# Nanobody variants against a Rhodanobacteraceae protein

Target sequence: MASRDWIDIESFEAINDTEQFDRPDIPRVEAVLSGAPERDWQQFFLVRARALEQSHPGLKMEILADRLGFHTRAAHAQETCLLVHEAVQGTNQDYAAQKAAEEKRIADRNQEVQELIAKMKDINADWPPARPAE

Starting nanobody (VHH): QWQLVESGGGLVQAGGSLRLSCTASGFTISFYHMGWYRQTAGNEREWVAFIFQNGSTSYADSVKGRFTISRDNAKNTVYLQMNSLKPEDTAVYYCAASRGYKRSSIHWGQGTPVTVSS

The target is growth arrest and DNA-damage-inducible protein-interacting protein 1, or possibly one domain of it. The site combines a largely acidic loop (N16 to P24) with neighboring strands and a turn, where hydrophobic L64 and A65 sit among charged E30, E62, D66 and R67.

All structures and effects on binding are a prediction model's estimates, presumably reasonable but never measured. Numbering is sequential along each chain and follows no antibody scheme. Each mutant is made from and compared with the template, the best design so far.

## F31N

Predicted binding is weaker. In CDR1, F31 rests against target E19 and Q20. The mutant has no reliable pose, but the smaller asparagine probably covers this stretch less well than the ring does.

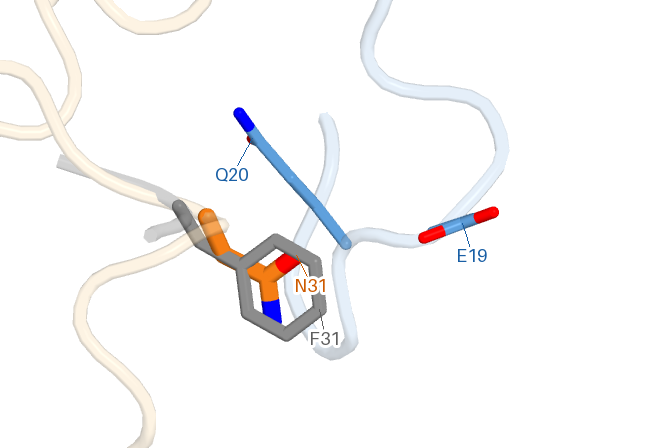
F31N near target E19 and Q20, with the old side chain gray, the new one orange and target residues blue. Here and below, any dashes link polar atoms that lie close in one sampled model; the text counts only contacts that most of the models share.

## F50W

Predicted binding is essentially unchanged, so the template keeps F50. This CDR2 residue covers target L64 and A65. Tryptophan may do similar hydrophobic work, though the mutant's placement is uncertain.

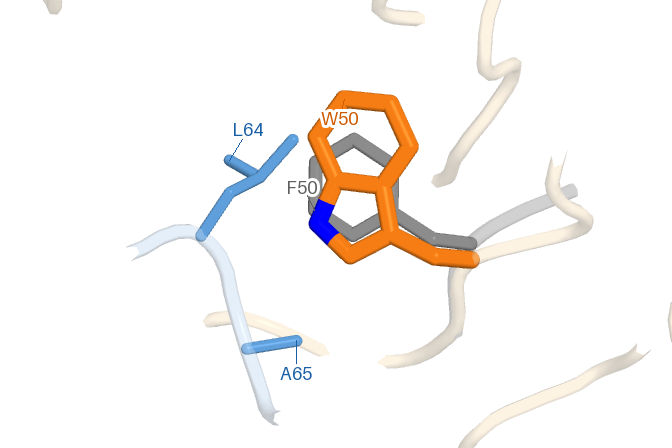
F50W beside target L64 and A65.

## N54R+Y101L+K102S

Together these weaken predicted binding. In the template, CDR2 N54 hydrogen-bonds to target E13. In CDR3, Y101 hydrogen-bonds to target D22 and H71 and lies against P24 and R28, while the binder's K102 only grazes target E62. Lost polar contacts are a plausible cause, but with three replacements and no dependable pose, none can be singled out.

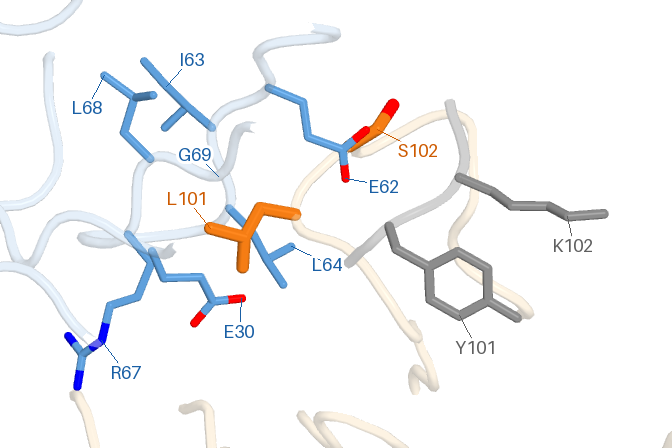
Y101L+K102S laid onto the earlier pose, with target E30, E62, L64 and R67.

## S98Y

This mutant is predicted to bind more weakly. CDR3 S98 makes only marginal contact with target L64. Tyrosine may be too bulky here, although the modelled complex is too uncertain to show it. The starting design remains the template.

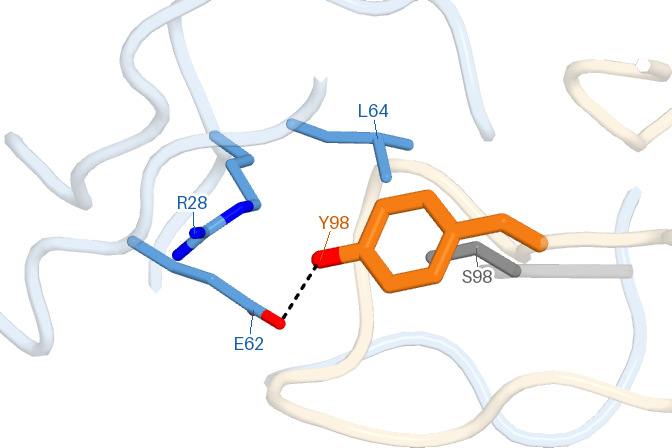
S98Y with target R28, E62 and L64.

## F52W

Predicted binding becomes much stronger. In CDR2, F52 leans on target R67 alone, whereas W52 also reaches L64 and A65. The broader ring probably covers the hydrophobic patch more fully, outweighing the contact that binder H33 loses with target L64. This mutant becomes the template.

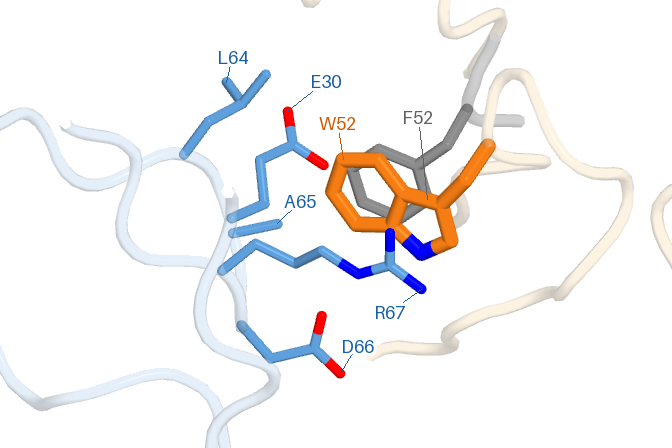
F52W among target E30, L64, A65, D66 and R67.

## R99K+Y101F+R103S

The combination gives weaker predicted binding and is set aside. In CDR3, K99 keeps the salt bridge to target D22 and adds a hydrogen bond to Q20. The template's Y101 now lies against target D17, Q20, R23 and P24, but F101 sits over the region around target E30, L64 and R67, and the pose shifts. S103 lacks the contact R103 makes with target E62, and framework W47 leaves target A36. The rearrangement may cost more than it gains.

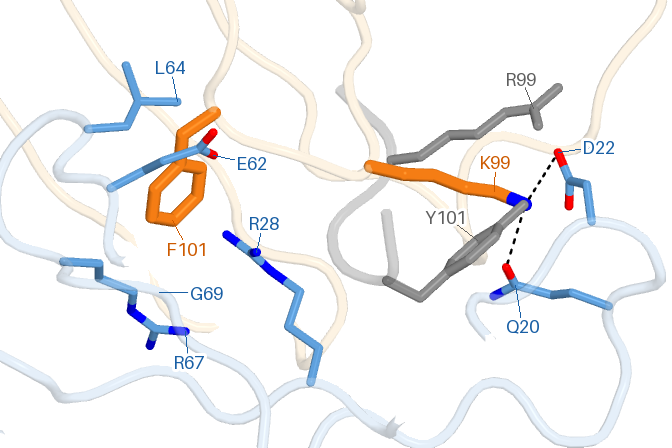
R99K+Y101F, with the old binder laid onto the new pose, near target Q20, D22, L64 and R67.

## S98N

Predicted binding is much weaker. N98 presses against target L64, which serine hardly reaches, so the contacts alone do not explain the loss. Given the tyrosine result, this position may need a small side chain.

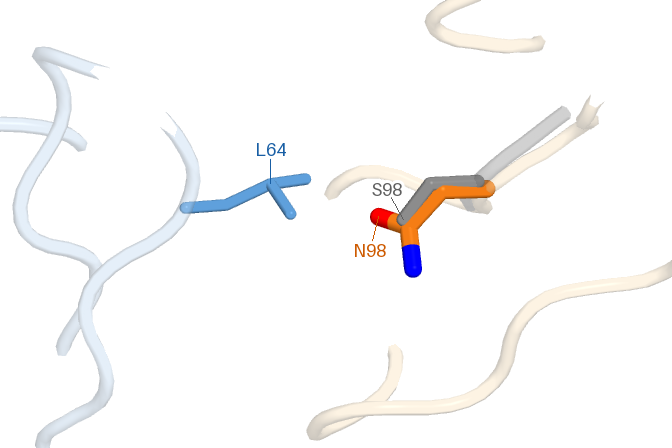
S98N next to target L64.

## R99N+G100S+I106N

These CDR3 replacements weaken predicted binding sharply. N99 trades the salt bridge with target D22 for hydrogen bonds to the D22 backbone and, through its own backbone, to R28. Binder position 100 stays peripheral, and N106 gives up a faint contact with target L64. CDR1 also rearranges against target Q20. Losing the charge pair or glycine's flexibility could matter, but the effects cannot be separated.

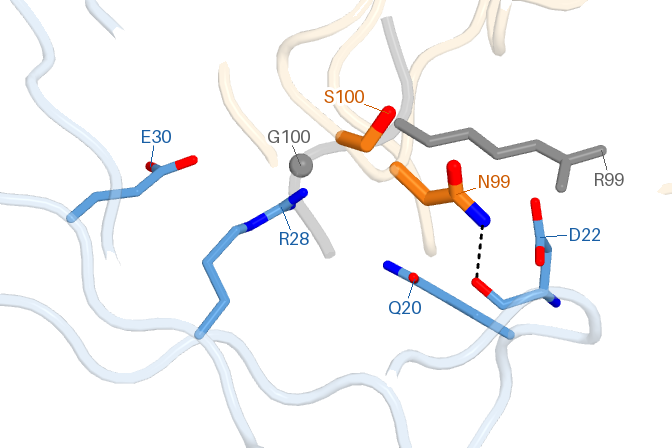
R99N+G100S with target Q20, D22, R28 and E30.

## Y101F

Much weaker predicted binding follows. Y101 lies along the target's acidic loop, and the mutant cannot be placed with confidence. Only a hydroxyl is removed, which suggests that a polar tip matters here, even though it makes no clear hydrogen bond in this template.

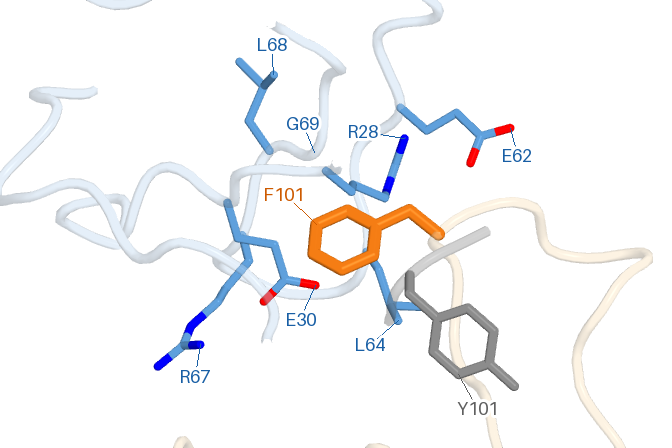
Y101F laid onto the earlier pose, with target R28, E30, E62, L64 and R67.

## S58N

Predicted binding is far weaker. CDR2 S58 hydrogen-bonds to target D66. Asparagine is also polar but longer, and may not fit the same geometry; there is no trustworthy pose to confirm this. The template still carries only F52W.

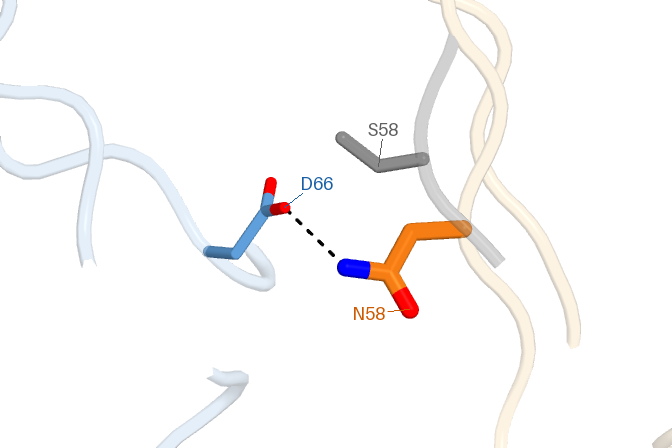
S58N beside target D66.

## S104R

The mutant has stronger predicted binding and becomes the template. CDR3 S104 hydrogen-bonds to target E62 through both backbone and side chain, while R104 keeps only the backbone bond. Binder Y101 gains contact with target D22. Arginine forms no salt bridge, so the benefit may be indirect, through the way CDR3 settles.

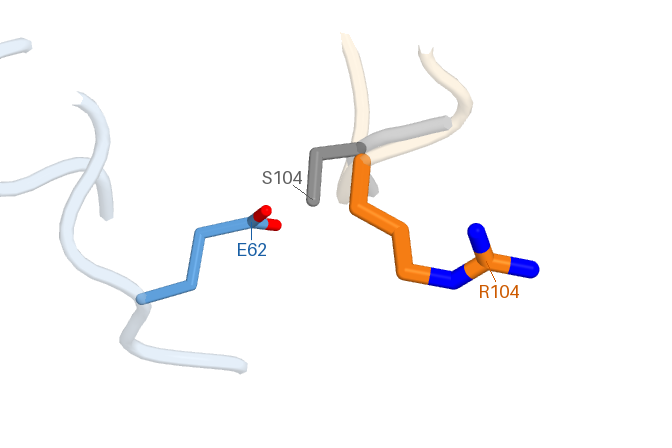
S104R beside target E62.

## I106L

Predicted binding holds about level. L106 meets target L64 more fully than isoleucine does, while binder F31 loses its packing against target Q20. The two changes may offset each other, and the template keeps I106.

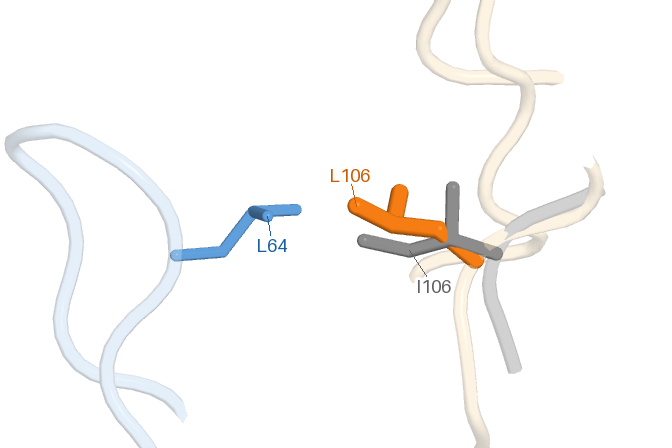
I106L near target L64.

## R99E+Y101N+R104N

This set strengthens predicted binding and is carried forward as the template. E99 loses the salt bridge to target D22 and puts a like charge near it, but lies against Q20 and bonds to it through the binder backbone. N101 stays on the acidic loop, hydrogen-bonding to target Q20 and the D22 backbone, where tyrosine bonds to the D22 side chain. N104 retains the backbone bond to target E62.

Elsewhere, binder R103 gains a salt bridge to target E53, while framework E44 loses one to target R39. Binder F31 exchanges packing on target Q20 for a backbone hydrogen bond, and its neighbor Y32 takes up the packing. The new polar network probably outweighs the losses, though no single replacement can be credited.

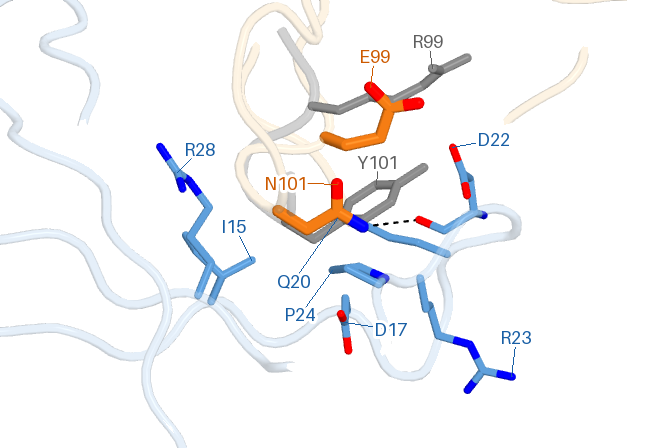
R99E+Y101N with target D17, Q20, D22 and P24.

## N101L

Predicted binding weakens greatly. Leucine cannot make asparagine's side-chain hydrogen bonds, and it moves from the acidic loop to target E30, L64 and R67 to G69. Binder F50 loses contact with target A65, and binder W52 with target L64. As with phenylalanine earlier, a nonpolar residue here seems drawn toward the hydrophobic patch, where it may compete with CDR2.

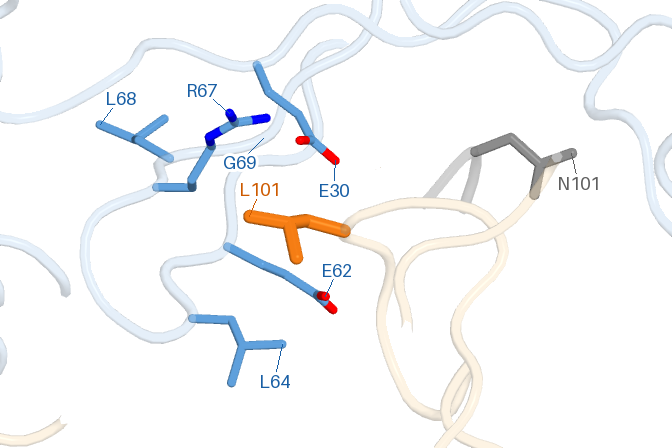
N101L, with the old binder laid onto the new pose, near target E30, L64, R67 and G69.

## F31Y+F50L+K102S

The result is far weaker predicted binding, and the template stands. Y31 preserves the contacts with target E19 and Q20, but L50 scarcely reaches target L64 and A65. S102 loses the salt bridge that K102 makes with target D22 in this template. The pose shifts, and binder N101 loses its hydrogen bonds and R103 its salt bridge. Reduced hydrophobic cover and the lost charge are both plausible causes, neither tested alone.

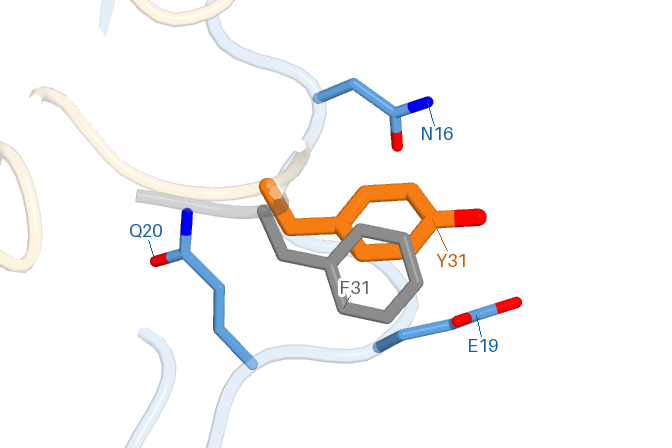
F31Y with target N16, E19 and Q20.

## The best design and what the target wants

The best design is F52W+R99E+Y101N+S104N relative to the start, and its predicted binding is much stronger, with a confidently modelled interface.

Final sequence: QWQLVESGGGLVQAGGSLRLSCTASGFTISFYHMGWYRQTAGNEREWVAFIWQNGSTSYADSVKGRFTISRDNAKNTVYLQMNSLKPEDTAVYYCAASEGNKRNSIHWGQGTPVTVSS

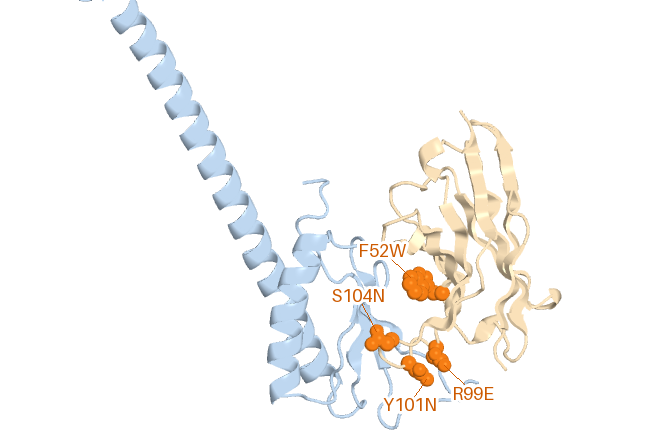
The final complex, with the target pale blue, the binder pale orange and side chains that differ from the start as orange spheres.

The predictions favor large aromatics in CDR2 over target L64 and A65. Tryptophan at binder position 52 gives the clearest single gain, and either phenylalanine or tryptophan serves at 50. Short polar residues border this core: N54, S56 and S58 hydrogen-bond to target E13, R67 and D66, respectively. In CDR1, phenylalanine is preferred to asparagine at 31, against target E19.

In CDR3, the predictions favor a hydrogen-bonding side chain at 101, asparagine or tyrosine, facing the acidic loop. The best design also pairs K102 and R103 with target D22 and E53, although neither is tested alone. Position 99 need not be positive in that setting, and 104 holds target E62 through its backbone with varied side chains.

The predictions disfavor purely hydrophobic residues at 101, enlarging S98 to asparagine or tyrosine, and lengthening S58 to asparagine. Shrinking F50 or removing the charge of K102 also looks risky, on the evidence of combined replacements only.